Mutating a nanobody against a response regulatory domain

Target, a response regulatory domain-containing protein from Rhodospirillales: MLPDQKSEPVPVLQHVLLVEDEVLIRALLAEELRSAGLVVVEAATADEAWAYLEAGGQADLVFSDVTMPGSMNGVELVQRVKTVFPRIKTIITSGNPGPANISSIATFLQKPYRLAEAARKTLTCLREPE

Starting nanobody: QVQLVESGGGLVQAGGSLRLSCAASGYDFSDYVEGWYRQAPGKERELVAGIIVGGNKTYYADSVKGRFTISRDNAKNTVYLQMNSLKPEDTAVYYCAAFAIWVYIKKYWGQGTQVTVSS

Backbone model:
Amino acid sequence: MLPDQKSEPVPVLQHVLLVEDEVLIRALLAEELRSAGLVVVEAATADEAWAYLEAGGQADLVFSDVTMPGSMNGVELVQRVKTVFPRIKTIITSGNPGPANISSIATFLQKPYRLAEAARKTLTCLREPE
Amino acid sequence: QVQLVESGGGLVQAGGSLRLSCAASGYDFSDYVEGWYRQAPGKERELVAGIIVGGNKTYYADSVKGRFTISRDNAKNTVYLQMNSLKPEDTAVYYCAAFAIWVYIKKYWGQGTQVTVSS
């Protein structure tokens, strides 16, 4: 039999869809998350991130800023993700006080935060049961 | 108080070179990321080059790779953009920016310096 006769366990790499419109900030966050052992897919807008997911792109967590250019903001993105892909974890960040009902659909990360804090929050969120 | 002051812009013929300087004050270099952005008439502002804390990591837009070099003099708290092999398409107002990376993701902009590349 030429198909795989014995499968060894393959480590499951956790995938983060990082949604941030500012290139340098996105690069810093992506580097921090990759250094934590995560696979990072970068998107500059919520629309781009949504297109990636609709095309069957892999993500275990969506990490999104609230305010970005495009047709939807980060809250709208997270609401769609929760509805269509409920197993995908979500983190949303904002400099303003968080929306009143965001805690029901996403983990909230209040700005200001350090890069290491963002990475720890992401890892914690990925470990949480559904 | 964060201040960024650009200088070094001007008129240059295609194929020429310019060096832009961004003198920074009011922050500790270790807490910030600096970048050069440009905006041509009728276009959106775009990132040209960035330099990340410690000066060990740089980013360049594809349109400028191999022609532009970003660098930092920590003692003078100054960020440079060396622009070689300039093209008319590089004509724009060039802005220096700094972003705080640990307290707020807060964006600080200079006033801009005009670069005009004649054919």
């Amino acid at each position: 039999m030429l198909p795989d006769q014995k499968s060894e366990p393959v480590p499951v790499l956790q995938h983060v869809l990082l949604v941030e419109d500012e290139v340098l900030i996105r690069a810093l966050l992506a580097e921090e998350l990759r250094s934590a052992g995560l696979v990072v897919v970068e998107a500059a807008t919520a629309d781009e991130a949504w297109a990636y997911l609709e095309a069957g792109g892999q993500a275990d967590l969506v990490f999104s800023d609230v305010t970005m250019p495009g047709s939807m903001n980060g809250v709208e993105l997270v609401q769609r993700v929760k509805t269509v892909f409920p197993r995908i974890k979500t983190i949303i960040t904002s400099g303003n006080p968080g929306p009143a009902n965001i805690s029901s659909i996403a983990t909230f990360l209040q700005k200001p935060y350090r890069l290491a804090e963002a990475a720890r929050k992401t890892l914690t969120c990925l470990r949480e049961p559904e | 108080q964060v201040q960024l002051v650009e200088s070094g812009g001007g008129l240059v013929q295609a194929g020429g070179s310019l060096r832009l300087s961004c003198a920074a004050s009011g922050y500790d270099f270790s807490d910030y990321v600096e970048g050069w952005y440009r905006q041509a008439p009728g276009k959106e502002r775009e990132l040209v080059a960035g330099i990340i804390v410690g000066g060990n990591k740089t980013y360049y837009a594809d349109s400028v790779k191999g022609r532009f070099t970003i660098s930092r003099d920590n003692a003078k708290n100054t960020v440079y953009l060396q622009m070689n092999s300039l093209k008319p398409e590089d004509t724009a107002v060039y802005y220096c920016a700094a972003f705080a990376i640990w307290v707020y993701i807060k964006k600080y902009w200079g006033q801009g310096t005009q670069v005009t590349v004649s054919s």

The site centers on a target helix bearing V23, L24, I25 and L28, flanked by acidic E22 and E31, with the loop around P112 nearby. The nanobody, numbered sequentially, meets it with all three CDR loops and framework residues Y37 and L47. All structures and changes in binding here come from prediction, with nothing measured. Each mutant is compared with the working design, the best so far. Residues are the nanobody's unless marked as the target's.

1. Problem: What does G54P+F99V do to the starting design? Solution: It is computed to be favorable and becomes the working design. In CDR3, valine keeps phenylalanine's contact with target E22 and trades target L24 for I25, while Y59 gains target L28. Position 54 makes no lasting contact either way, though proline may stiffen CDR2. Neither mutation can be credited alone.

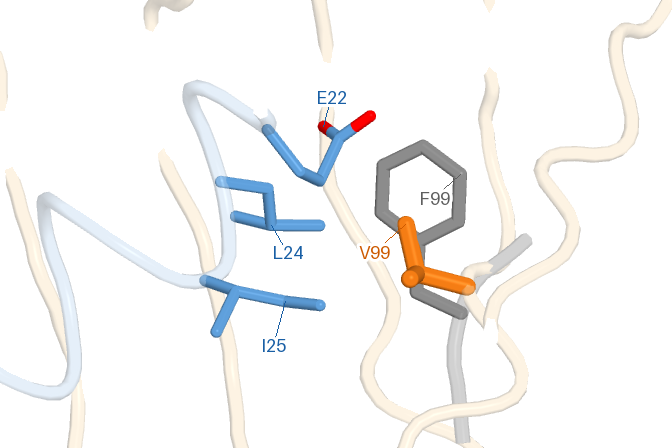
F99V beside target E22, L24 and I25, with the old side chain gray, the new one orange and target residues blue. In every panel, a dashed line is a polar contact in that particular model; the text counts only contacts that most of the models share.

2. Problem: How does G35S, in CDR1, fare? Solution: It is predicted to be strongly deleterious. Glycine only grazes target L24, and the mutant has no reliable placement, suggesting little room for a side chain here.

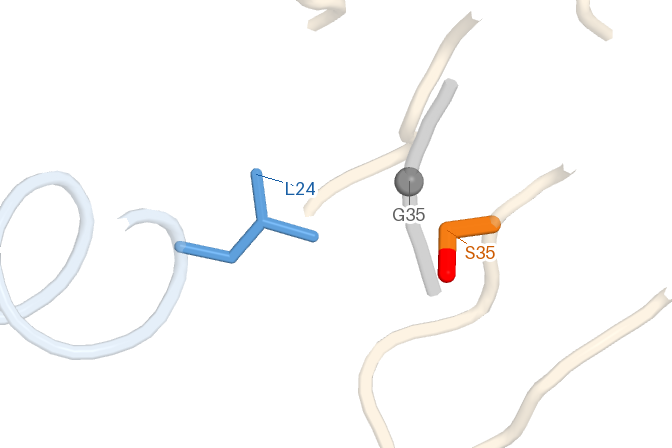
G35S beside target L24.

3. Problem: What follows from W102A+V103D in CDR3? Solution: The pair is predicted to be neutral and is not kept. Alanine gives up tryptophan's packing on target P112, Y113 and R114, while the previously unengaged position 103 forms a salt bridge to that arginine. The nanobody shifts, with I101 and Y104 gaining contacts and I52 and K57 losing some. Gains and losses may cancel.

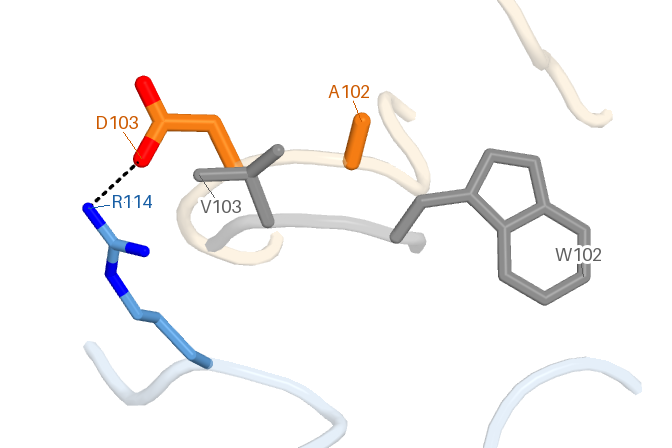
W102A+V103D near target R114, with the old binder laid onto the new pose.

4. Problem: And W102Y alone? Solution: This is computed to be unfavorable. Tryptophan's packing on target P112, Y113 and R114 gives way to an uncertain binding mode. Since the preceding mutant tolerates alanine, lost bulk is an incomplete explanation.

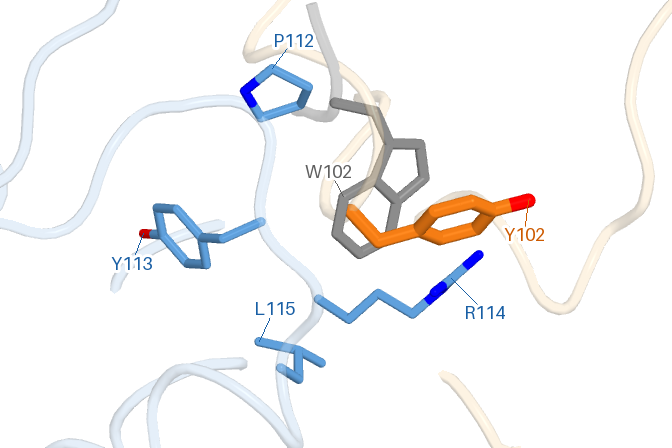
W102Y near target P112, Y113, R114 and L115.

5. Problem: What is the effect of V33A+G55E? Solution: Predicted to be strongly beneficial, it becomes the working design. In CDR1, alanine keeps target L24 but releases L28. In CDR2, glutamate replaces an unengaged glycine, lies against target R114 and L115, and hydrogen-bonds to the backbone of target L115 and A116. P54 also gains target R114, and Y37 gains target V23. A carboxylate suits backbone NH groups, making E55 a plausible contributor, although it is not tested alone.

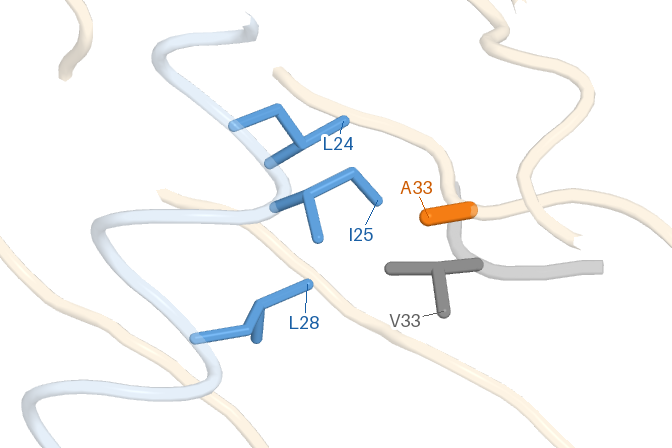
V33A beside target L24, I25 and L28.

6. Problem: How does I51P+E55K compare? Solution: It is computed to be strongly unfavorable, and no dependable pose emerges. Lysine cannot accept glutamate's hydrogen bonds and may be repelled by target R114. I51 only brushes target L28, but proline could distort its strand.

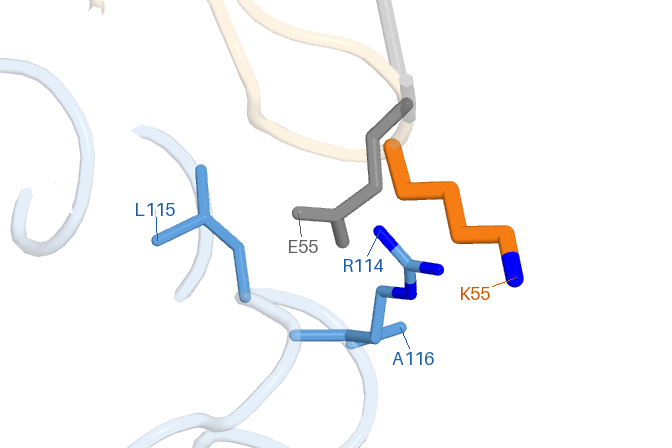
E55K near target R114, L115 and A116, with the mutant laid onto the earlier pose.

7. Problem: What happens with V99N+W102A? Solution: The prediction is deleterious. In the working design, V99 touches target E22, L24 and I25; asparagine loses L24. Alanine retains target P112 but loses Y113, and E55 slips off target R114. A polar amide may suit the hydrophobic helix poorly, though both mutations could contribute.

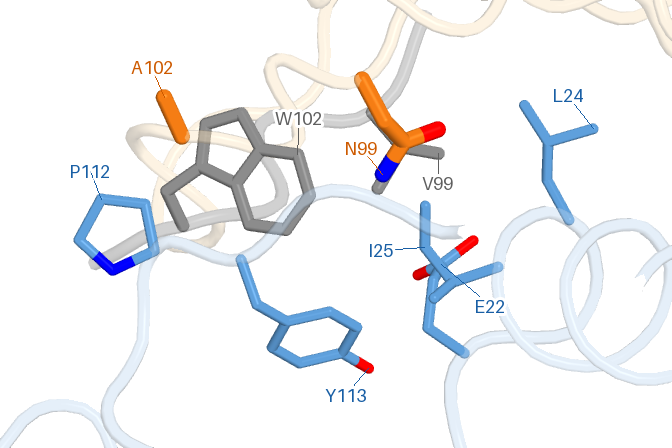
V99N+W102A near target E22, L24, I25, P112 and Y113.

8. Problem: What about T58A+V99Q? Solution: This pair is computed to be unfavorable. Position 58 in CDR2 scarcely reaches the target with either side chain. Glutamine, like asparagine, loses target L24, and E55 again loses target R114. The repetition suggests that position 99 prefers a nonpolar residue.

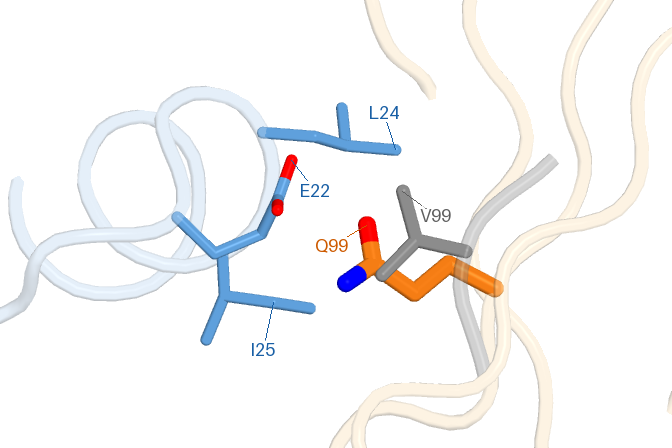
V99Q beside target E22, L24 and I25.

9. Problem: What does Y59P do in CDR2? Solution: It is predicted to be strongly deleterious. Both residues rest on target A27 and L28, so the contacts do not explain the result. Proline may cover less surface or disturb the strand.

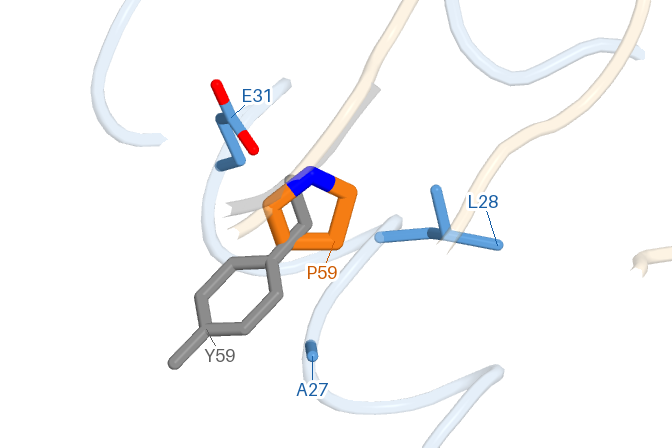
Y59P beside target A27, L28 and E31.

10. Problem: How does E55R+K107N fare? Solution: The computed effect is strongly unfavorable. Arginine pairs with target E32, abandoning glutamate's packing and backbone hydrogen bonds. In CDR3, asparagine loses lysine's salt bridge to target E22. Y37, P54 and K57 also lose contacts, while K57 and W102 gain others. The new interactions apparently cannot replace the old ones.

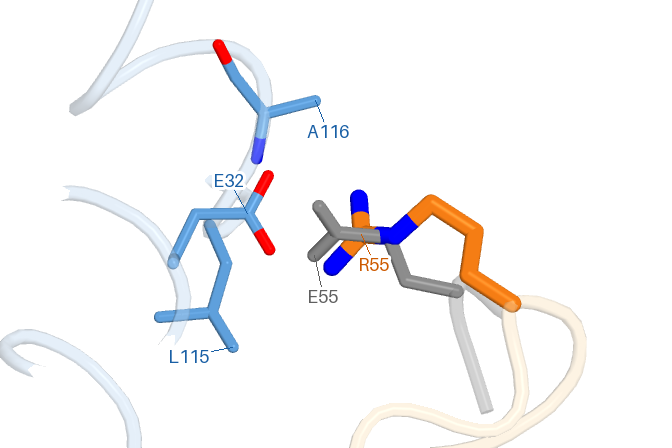
E55R near target E32, L115 and A116, with the old binder laid onto the new pose.

11. Problem: What comes of K57R+W102A? Solution: It is predicted to be neutral and is set aside. In CDR2, arginine preserves lysine's salt bridge to target E32 and packing on target L115, adding contact with target E31 and a hydrogen bond to target S35. Alanine loses target P112 and Y113, but S30, I101 and V103 gain contacts, perhaps compensating.

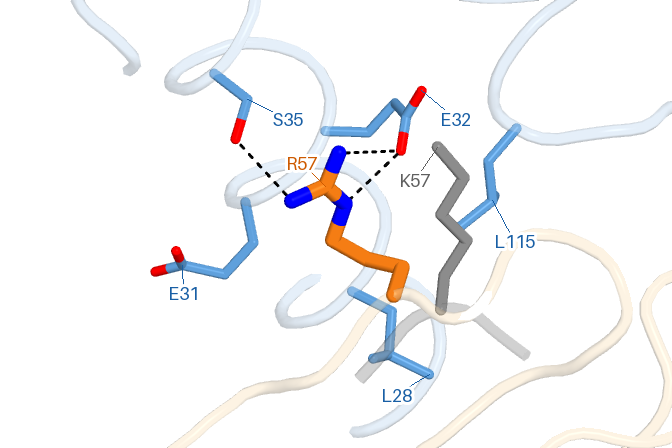
K57R near target L28, E31, E32, S35 and L115.

12. Problem: What does I52V+Y59K bring? Solution: These CDR2 mutations are computed to be strongly unfavorable. Valine keeps isoleucine's contacts with target L28 and L115. Lysine bridges to target E31, but loses tyrosine's hold on target L28 and approaches the like charge of target R34. Lost hydrophobic cover and repulsion may outweigh the bridge.

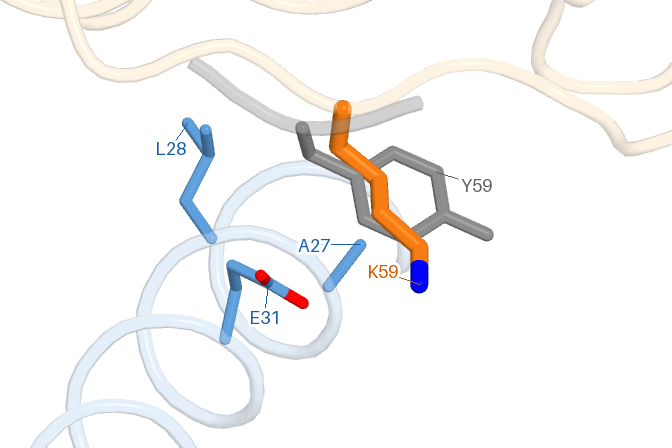
Y59K beside target A27, L28 and E31.

13. Problem: And P54S+Y59R? Solution: The outcome is predicted to be strongly deleterious, with no trustworthy pose. The mutant removes the proline lying against target R114 and the ring covering target A27 and L28. Either could matter, though the result fits a preference for tyrosine at 59.

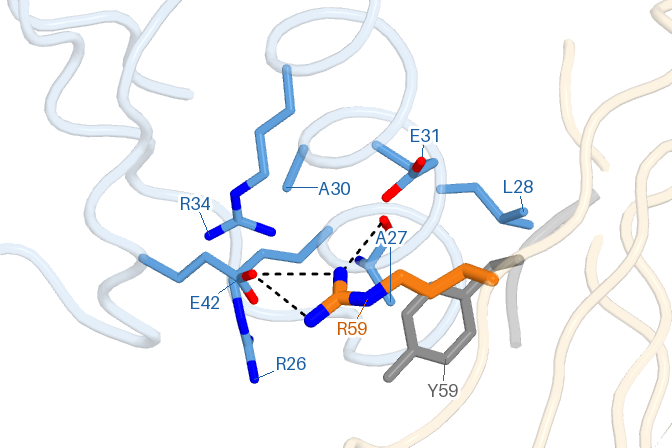
Y59R near target A27, L28, E31 and R34.

14. Problem: What is the effect of Y104K in CDR3? Solution: It is computed to be favorable and is carried forward. Tyrosine has no stable contact in the working design, whereas lysine forms salt bridges with target E20, D21 and D65. W102 gains target K111, and I101 loses target I25. A long, positive side chain complements clustered carboxylates, which probably explains the gain.

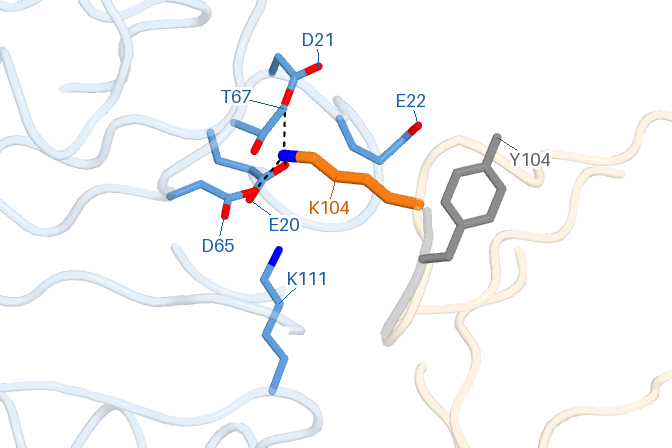
Y104K near target E20, D21 and D65, with the old binder laid onto the new pose.

15. Problem: How does D31T+G50R compare? Solution: It is predicted to be strongly deleterious and cannot be placed reliably. D31 in CDR1 only skims target P112, and G50 in CDR2 skims target L24 and L28. Arginine may crowd those leucines, although threonine's part is unresolved.

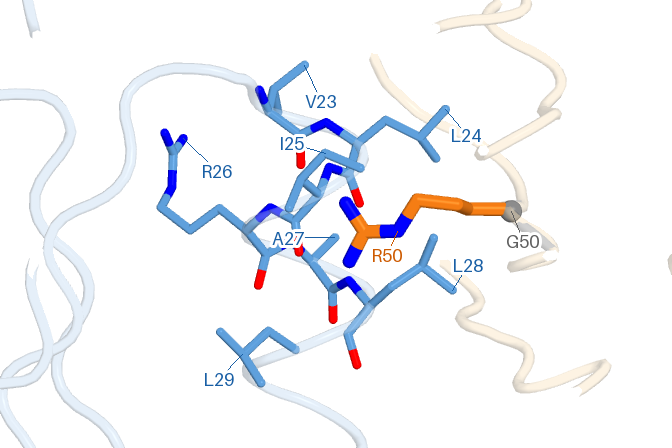
G50R near target L24 and L28, with the mutant laid onto the earlier pose.

16. Problem: What happens with G50I+Y59K? Solution: This is computed to be strongly unfavorable, again without a credible pose. Isoleucine adds bulk near target L24 and L28, and lysine removes the ring over target A27 and L28. Y59K already appears in an unfavorable mutant, so crowding at 50 remains a conjecture.

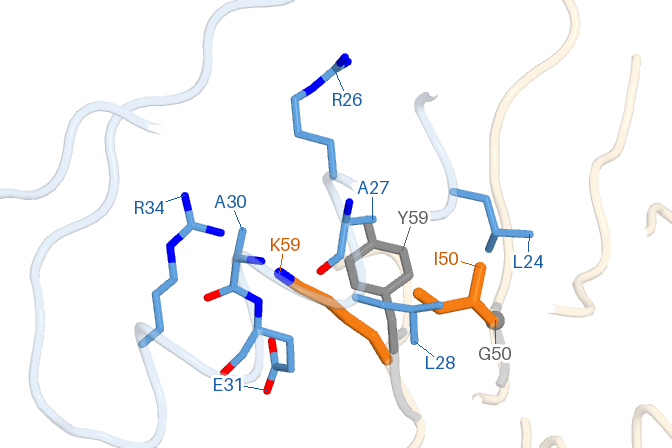
G50I+Y59K near target L24, A27, L28 and E31, with the mutant laid onto the earlier pose.

The best design carries V33A+G54P+G55E+F99V+Y104K. It is predicted to bind far better than the start, with a confidently modelled interface.

Final nanobody: QVQLVESGGGLVQAGGSLRLSCAASGYDFSDYAEGWYRQAPGKERELVAGIIVPENKTYYADSVKGRFTISRDNAKNTVYLQMNSLKPEDTAVYYCAAVAIWVKIKKYWGQGTQVTVSS

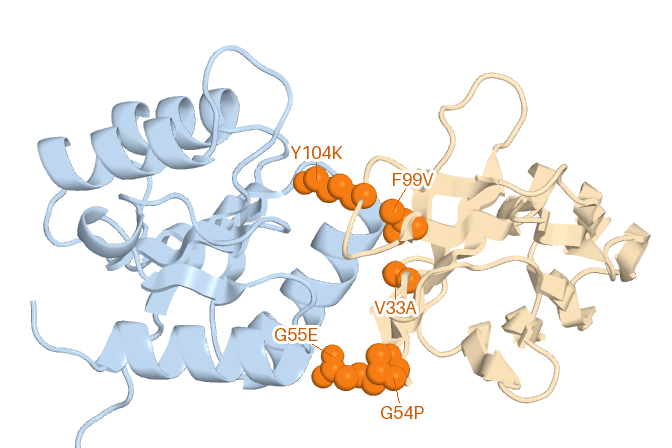
The final complex, with the target pale blue, the binder pale orange and side chains that differ from the start as orange spheres.

The predictions favor nonpolar cover for the target's helix: tyrosine at 59 over A27 and L28, valine at 99 against I25, and A33, Y37 and L47 around V23 and L24. Around this patch, they favor glutamate at 55 for the backbone of target L115 and A116, supported by P54 and I52. They also favor positive side chains facing acids: K104 at target E20, D21 and D65, K107 at target E22, and lysine or arginine at 57 beside target E32. W102 contacts the target's P112 loop, though alanine is tolerated in some combinations.

The predictions disfavor serine at 35, tyrosine at 102 and proline at 59. On evidence from paired mutations only, they also argue against bulk at 50, proline at 51, positive charge at 55 or 59, and amides at 99. A new salt bridge appears most useful when it does not cost an established contact.